Fitting a nanobody to a charged site on a bacterial VOC family protein

This site on a bacterial VOC family protein poses a problem of mixed charge. Arginines and acidic residues lie side by side across helices and loops, among glycines and a proline that offer backbone and small nonpolar surfaces. A binder must make up for the water it displaces from these charges while matching the shape between them. All structures and binding effects here are predictions from computer-built interfaces, not measurements.

Target sequence: MNGSQDQSEQSPITNVLAVVCVTDVERARGWYERALGRPVDREPMEGCLEWQLGDGGGLQVIADPEHAGHGMVTLGVDDIDAHVAVLRGRGLEVDGTHEGDMPEGATIRIAQLRDPDGNLVTFGEEPQTRPDSHQRTKAD

Starting nanobody: QVQLVESGGGLVQAGGSLRLSCAASGFTFDPYIMAWYRQAPGKEREWVAAIFVEDEEIKYADSVKGRFTISRDNAKNTVYLQMNSLKPEDTAVYYCYVFDEKTYWGQGTQVTVSA

Modelled complex:
Amino acid sequence: MNGSQDQSEQSPITNVLAVVCVTDVERARGWYERALGRPVDREPMEGCLEWQLGDGGGLQVIADPEHAGHGMVTLGVDDIDAHVAVLRGRGLEVDGTHEGDMPEGATIRIAQLRDPDGNLVTFGEEPQTRPDSHQRTKAD
Amino acid sequence: QVQLVESGGGLVQAGGSLRLSCAASGFTFDPYIMAWYRQAPGKEREWVAAIFVEDEEIKYADSVKGRFTISRDNAKNTVYLQMNSLKPEDTAVYYCYVFDEKTYWGQGTQVTVSA
Repeated sequence: MNGSQDQSEQSPITNVLAVVCVTDVERARGWYERALGRPVDREPMEGCLEWQLGDGGGLQVIADPEHAGHGMVTLGVDDIDAHVAVLRGRGLEVDGTHEGDMPEGATIRIAQLRDPDGNLVTFGEEPQTRPDSHQRTKAD
Repeated sequence: QVQLVESGGGLVQAGGSLRLSCAASGFTFDPYIMAWYRQAPGKEREWVAAIFVEDEEIKYADSVKGRFTISRDNAKNTVYLQMNSLKPEDTAVYYCYVFDEKTYWGQGTQVTVSA
């Protein structure tokens, strides 16, 4: 009765893939392999490169000159300073590290790159983990 | 021009080991990325190990972590894949992959792991 509906709002959708469009998938391959820190995971069809990232999400880079350069993707990382250093060591141009404010007064740190066709790739670090999961008393 | 030649494949019993080599010829060898891929019959080609040369970061696919080791010898312009604890599921043609502003593939070397 309730296999896929254990939670009342469960979607039948099981995954999401971000897509960016490029003019030359082979040029994009090396750029994204360096930016993402892993080789292409799958090539599900001609002109499509896929990386599997995190817990079931992913990124596809596809040959589509008409739409090339108009993509935007944000990817989470654990340590943005370390990641930026790696990216620069691989010869990638990083537009800088910025701090963004969140409503709770926390900050999010981001760094942005443009791929060869102008797609915007943003890396973001979640706010610092507060020690409240360990030290949080019933004071809350 | 860069040419890649794989060697070291063969037939081995499950639990055994093989060491693959990929030699670049004719040029100073200083790529951005070096990797090994494999392709089993009827399956997509998949990466198994990679070196990001500029920062020396090494990555492994989950299916081979702890069993395979990628390394390189710059003096010989060669990249290696040490494959230990081989399983029948590792049976595939193994390809050397290099990215140096362009993508280069070797012709492949067969690895067959028998039960």

Residues are numbered sequentially along each chain, without an antibody numbering scheme. Each round mutates the working design, the best nanobody so far, and is compared with it.

Round 1. Asp55 to Leu, in CDR2, is strongly disfavored by the calculation. The aspartate forms a salt bridge with target Arg90, whereas the leucine variant has no reliable pose. A branched hydrocarbon probably suits this polar spot poorly, and the starting design stays.

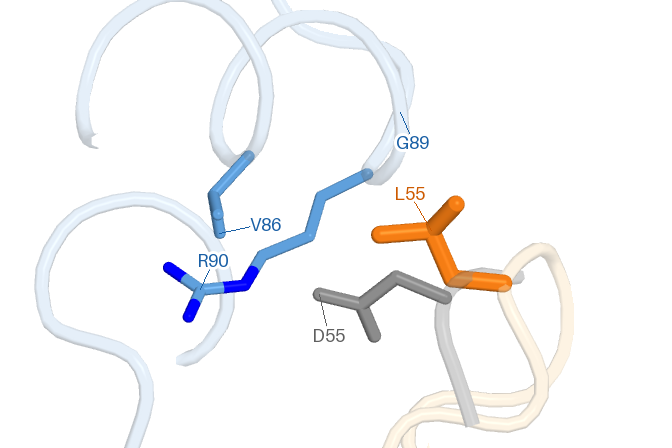
Asp55 to Leu near target Val86, Gly89 and Arg90, with the old side chain gray, the new one orange and target residues blue. The close-ups each come from a single predicted structure, whose polar contacts are dashed; some don't hold up in repeat predictions, and the text doesn't count them.

Round 2. Ile33 to Val in CDR1, with Phe52 to Tyr in CDR2, comes out far behind in the prediction. Ile33 rests on target Glu33, and Phe52 lies against target Glu33, Arg34, Gly37, Arg38 and Arg90. Both mutations look conservative, yet the complex becomes uncertain, and neither can be blamed individually.

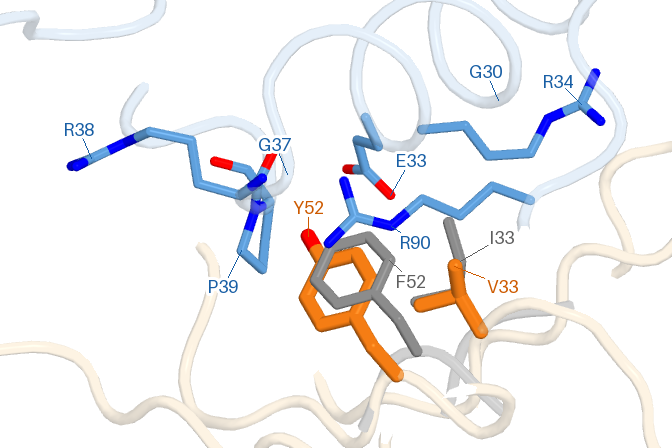
Ile33 to Val and Phe52 to Tyr, with target residues including Glu33, Arg34 and Arg90.

Round 3. The calculation favors Phe99 to Ser in CDR3. The ring lies on target Gly30, while serine only grazes Gly30 and Glu33. Contacts alone do not explain the gain, though a small polar group may sit more easily beside the glutamate. Ser99 enters the working design.

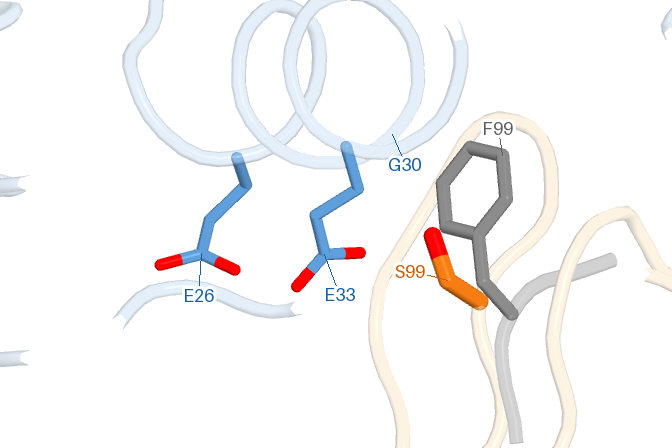
Phe99 to Ser near target Glu26, Gly30 and Glu33.

Round 4. Tyr97 to Asp, also in CDR3, falls far behind in the prediction. Tyrosine leans against target Glu33 and hydrogen-bonds to it. Aspartate would take away the ring and bring a negative charge toward another, which may be why no dependable pose emerges.

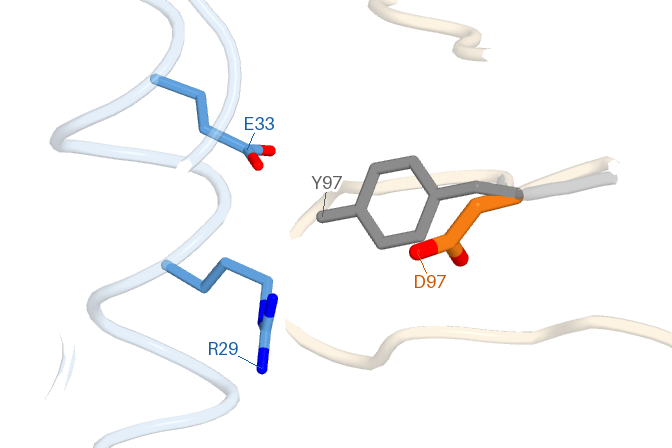
Tyr97 to Asp, laid onto the earlier design's pose, with target Arg29 and Glu33.

Round 5. Tyr32 to Asp, in CDR1, is disfavored by the calculation. Tyrosine covers target Gly30 and Arg34, while aspartate keeps only Arg34, now with a salt bridge. In this setting, the new ion pair apparently fails to repay the lost packing.

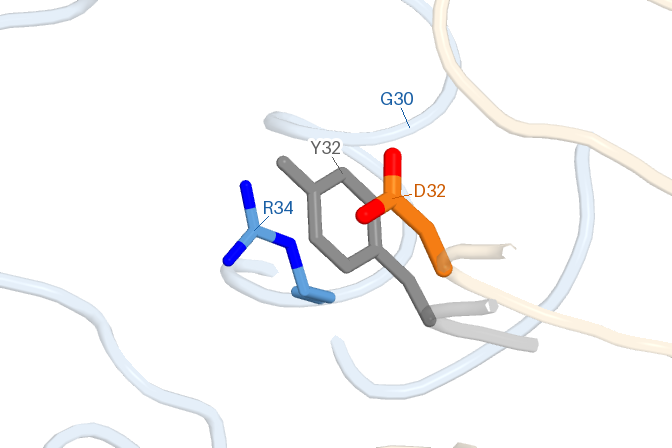
Tyr32 to Asp beside target Gly30 and Arg34.

Round 6. Tyr32 to Lys, paired with Glu54 to Trp in CDR2, comes out far behind in the prediction. Lys32 hardly reaches target Arg34. Trp54 lies on target Arg34 and Arg90 but lacks the glutamate's hydrogen bond to the backbone of target Gly91. The binder's Asp55 also loses its salt bridge, and its Arg45 approaches the like-charged target Arg29, suggesting a wider disturbance.

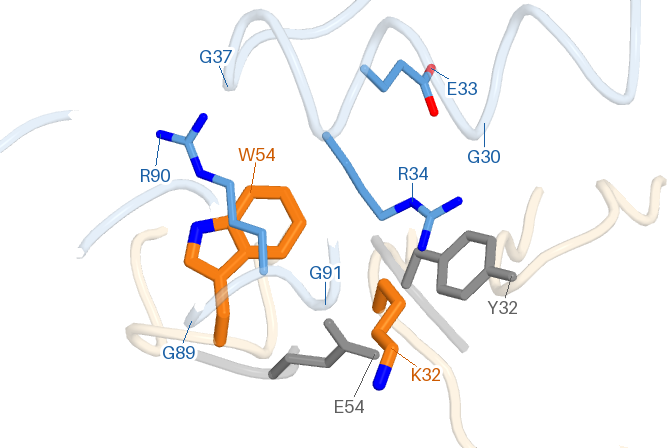
Tyr32 to Lys and Glu54 to Trp, with target residues including Arg34, Arg90 and Gly91.

Round 7. The calculation disfavors Tyr32 to Asp combined with Glu101 to Asp in CDR3. Asp32 touches target Arg34, this time without a salt bridge, and misses Gly30. Either acid at binder position 101 merely brushes target Glu26 and Arg27, so the result resembles round 5.

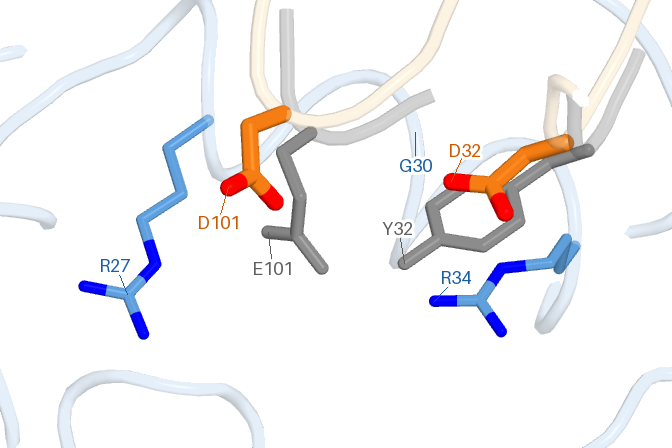
Tyr32 to Asp and Glu101 to Asp, with target Arg27, Gly30 and Arg34.

Round 8. Glu101 to Tyr is heavily disfavored by the calculation. The glutamate's light touch on target Glu26 and Arg27 gives way to no lasting contact. That hardly explains so large a drop, although losing a negative charge near the target's arginines may contribute.

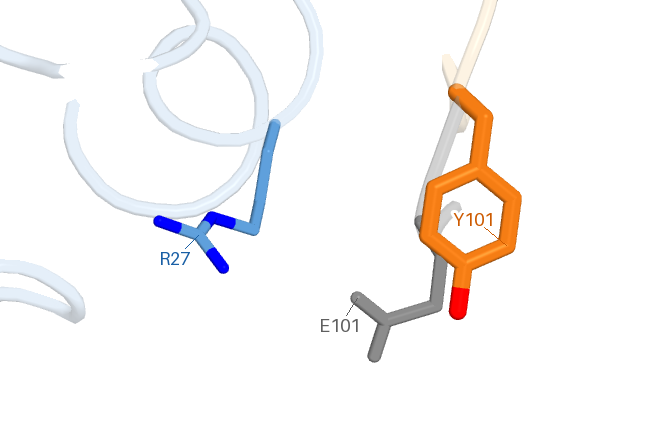
Glu101 to Tyr near target Arg27.

Round 9. Asp55 to Trp lands far behind in the prediction. In place of the salt bridge, tryptophan spreads over target Ala85, Val86, Gly89 and Arg90 and hydrogen-bonds to the Gly89 backbone. However, the binder's framework loses Tyr37's hydrogen bond to the target Val40 backbone and Trp47's contact with target Arg38. The bulky ring may gain local contact by shifting the whole nanobody.

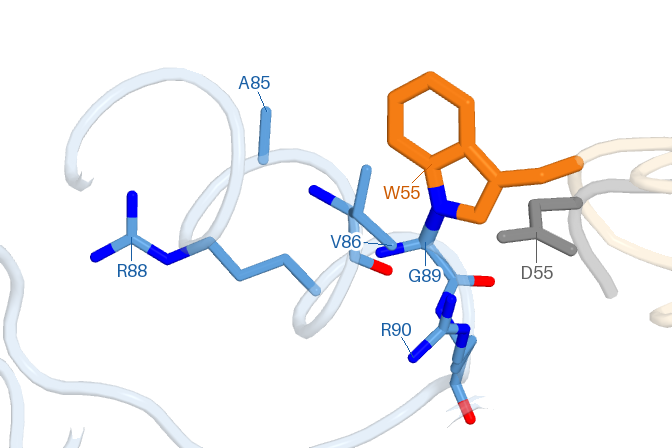
Asp55 to Trp against target Ala85, Val86, Arg88, Gly89 and Arg90.

Round 10. Asp55 to Gln is disfavored by the calculation. Glutamine rests against target Arg90 without the salt bridge. Because it is both neutral and longer than aspartate, this round cannot separate charge from reach.

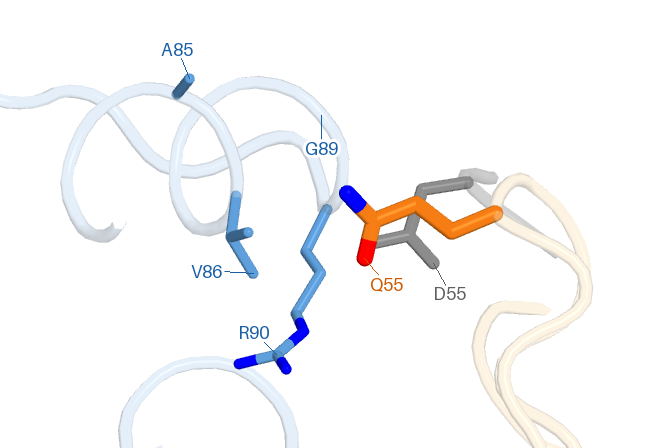
Asp55 to Gln near target Ala85, Val86, Gly89 and Arg90.

Round 11. Together, Glu54 to Tyr and Asp55 to Trp come out far behind in the prediction. Two acids that engage target Arg90 and Gly91 become large rings, and no convincing pose results. Trp55 already fares badly alone, so little can be concluded about Tyr54.

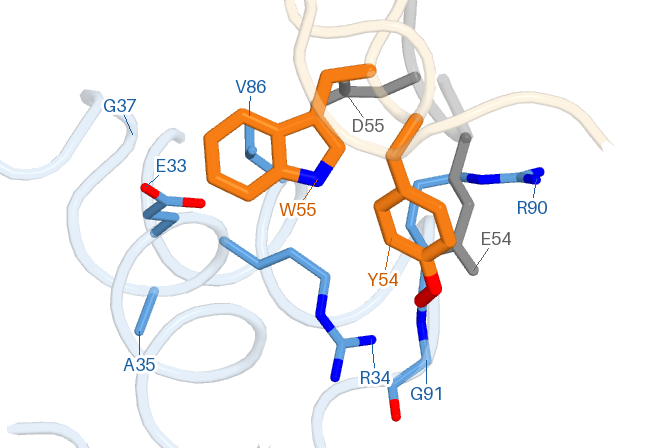
Glu54 to Tyr and Asp55 to Trp, with target residues including Arg34, Arg90 and Gly91.

Round 12. The calculation strongly disfavors Phe52 to Asp. The ring spans target Glu33, Gly37, Arg38 and Arg90, and without it the nanobody cannot be placed reliably. Nearby arginines might seem to invite an acid, but this spot probably needs a broad nonpolar face.

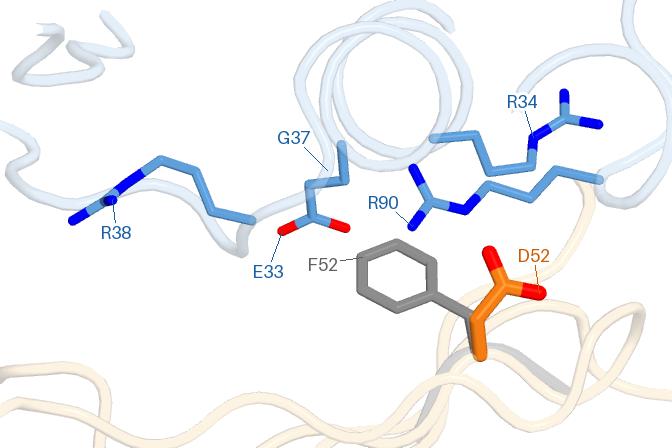
Phe52 to Asp, laid onto the earlier design's pose, with target Glu33, Arg34, Gly37, Arg38 and Arg90.

Round 13. Asp55 to Glu comes out behind in the prediction. Glutamate keeps the salt bridge to target Arg90 and lies against that residue, so charge alone is not enough. Taken with glutamine, this suggests that the extra methylene is itself a cost.

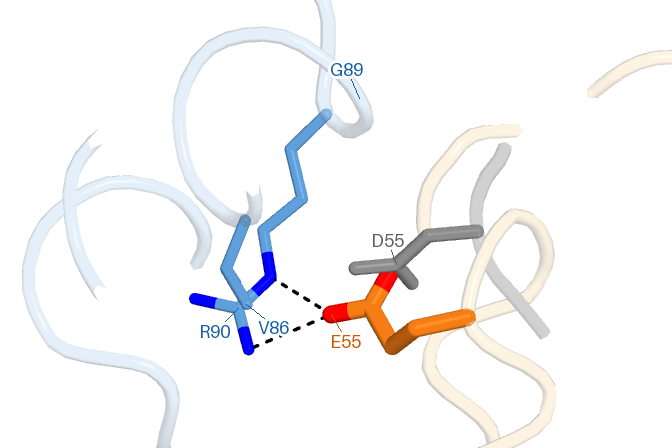
Asp55 to Glu near target Val86, Gly89 and Arg90.

Round 14. Glu54 to Lys with Lys59 to Pro, both in CDR2, is disfavored by the calculation. Lys54 loses the hold on target Arg90 and Gly91 and only skims Gly89, while Pro59 gives up the lysine's faint contacts with target Gly37 and Arg90. The binder's Tyr37 leaves target Pro39 and Val40 for Glu33, suggesting a shifted pose that either mutation could cause.

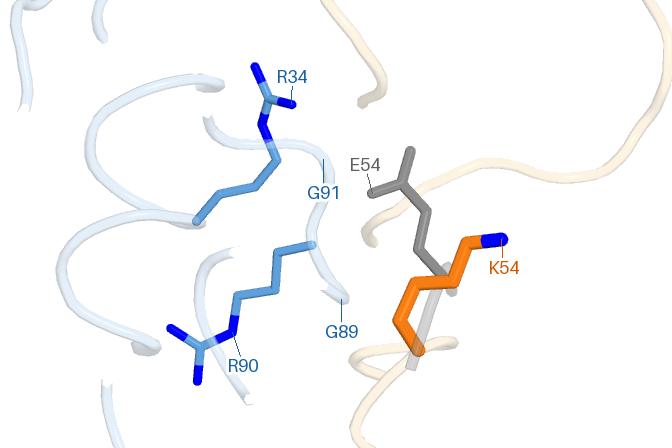
Glu54 to Lys near target Arg34, Gly89, Arg90 and Gly91.

Round 15. Lys59 to Arg plus Tyr97 to Met trails far behind in the prediction. Arginine keeps a positive charge at a position near target Arg90, and methionine cannot donate tyrosine's hydrogen bond to target Glu33. No trustworthy pose appears. That echoes round 4, but the two mutations cannot be separated.

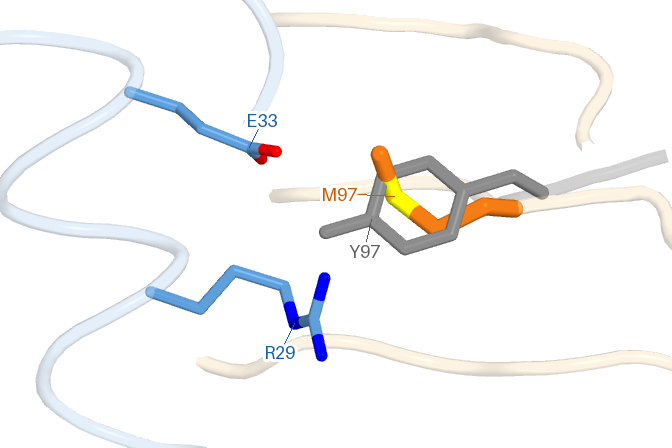
Tyr97 to Met near target Arg29 and Glu33.

Round 16. Tyr32 to Asp with Asp55 to Asn comes out ahead in the prediction. Asp32 keeps the contact with target Arg34 but not Gly30, and Asn55 trades the Arg90 salt bridge for contact with target Gly89. Since Asp32 alone falls behind, Asn55 appears to make the difference, though it is untested without Asp32. Its short amide may suit the end of the target helix. Both mutations join the working design.

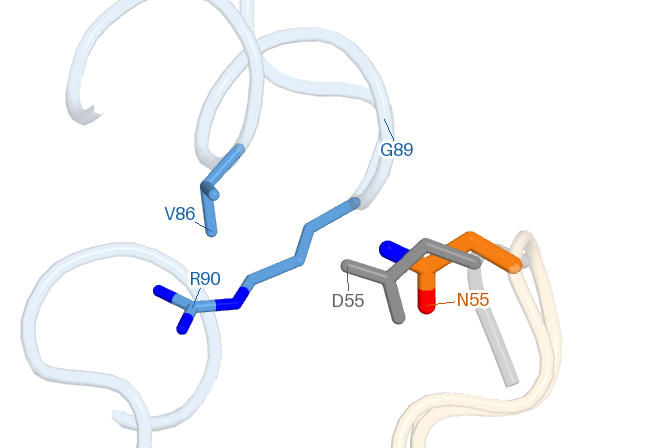
Asp55 to Asn near target Val86, Gly89 and Arg90.

Round 17. Asn55 to Tyr is strongly disfavored by the calculation. The ring extends the contact from target Gly89 to Arg90 and Gly91, but the binder's Glu54 loses its contact with Arg90. As with tryptophan, bulk here seems to displace other interactions.

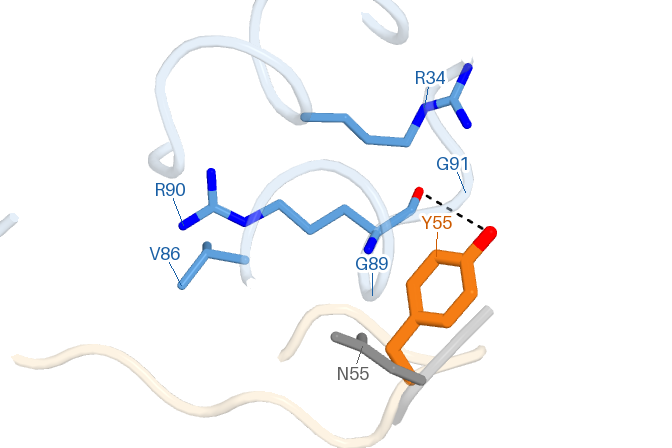
Asn55 to Tyr, with target Arg34, Val86, Gly89, Arg90 and Gly91.

Round 18. The calculation favors Thr103 to Ala in CDR3. Threonine hydrogen-bonds to target Glu26 and Arg29. Alanine bonds to Glu26 through its own backbone and rests on Arg29, which gains a hydrogen bond with the binder's Tyr97. The smaller side chain may let this network settle better, and it is kept.

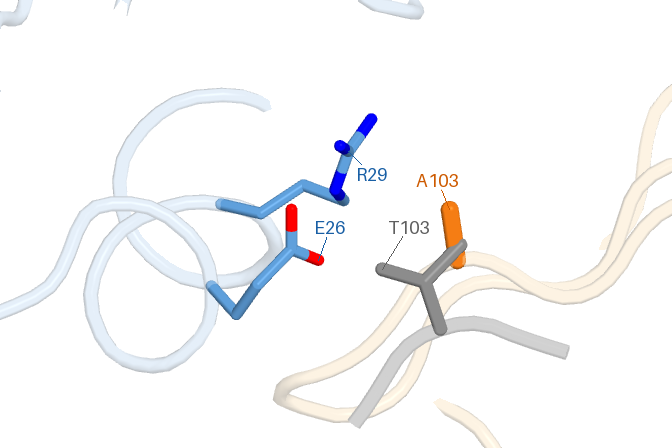
Thr103 to Ala beside target Glu26 and Arg29.

The best design overall carries Tyr32 to Asp, Asp55 to Asn, Phe99 to Ser and Thr103 to Ala. It comes out far ahead of the start in the prediction, with a confidently modelled interface.

Final nanobody: QVQLVESGGGLVQAGGSLRLSCAASGFTFDPDIMAWYRQAPGKEREWVAAIFVENEEIKYADSVKGRFTISRDNAKNTVYLQMNSLKPEDTAVYYCYVSDEKAYWGQGTQVTVSA

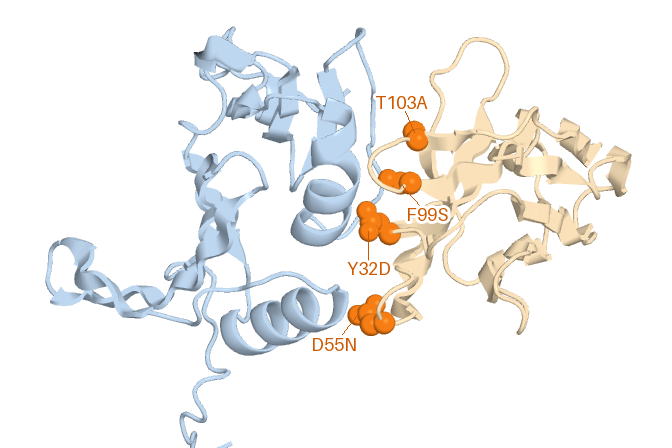
The final complex, with the target pale blue, the binder pale orange and side chains that differ from the start as orange spheres.

For this target, the predictions favor keeping two aromatic anchors on the binder: Phe52 across the patch from target Glu33 to Arg38, and Tyr97 hydrogen-bonded to target Arg29 and Glu33. The framework's Tyr37 and Trp47 hold the loop around target Pro39, while the binder's Glu44 and Glu57 pair with target Arg42 and Arg90, respectively. Those four positions are never varied, so their importance is inferred from contacts.

Around the anchors, the predictions favor small side chains. Binder position 55 suits a short polar residue, and in the final model Asn55, with Asp32 present, hydrogen-bonds to the backbone of target Gly89. Ser99 hydrogen-bonds to target Glu33 in that model, and Ala103 nestles against target Arg29. Glu54 and Glu101 are best left in place on this evidence. Avoid long or bulky residues at 55, acids in place of the anchors, and the assumption that an extra salt bridge or a larger contact patch must improve predicted binding.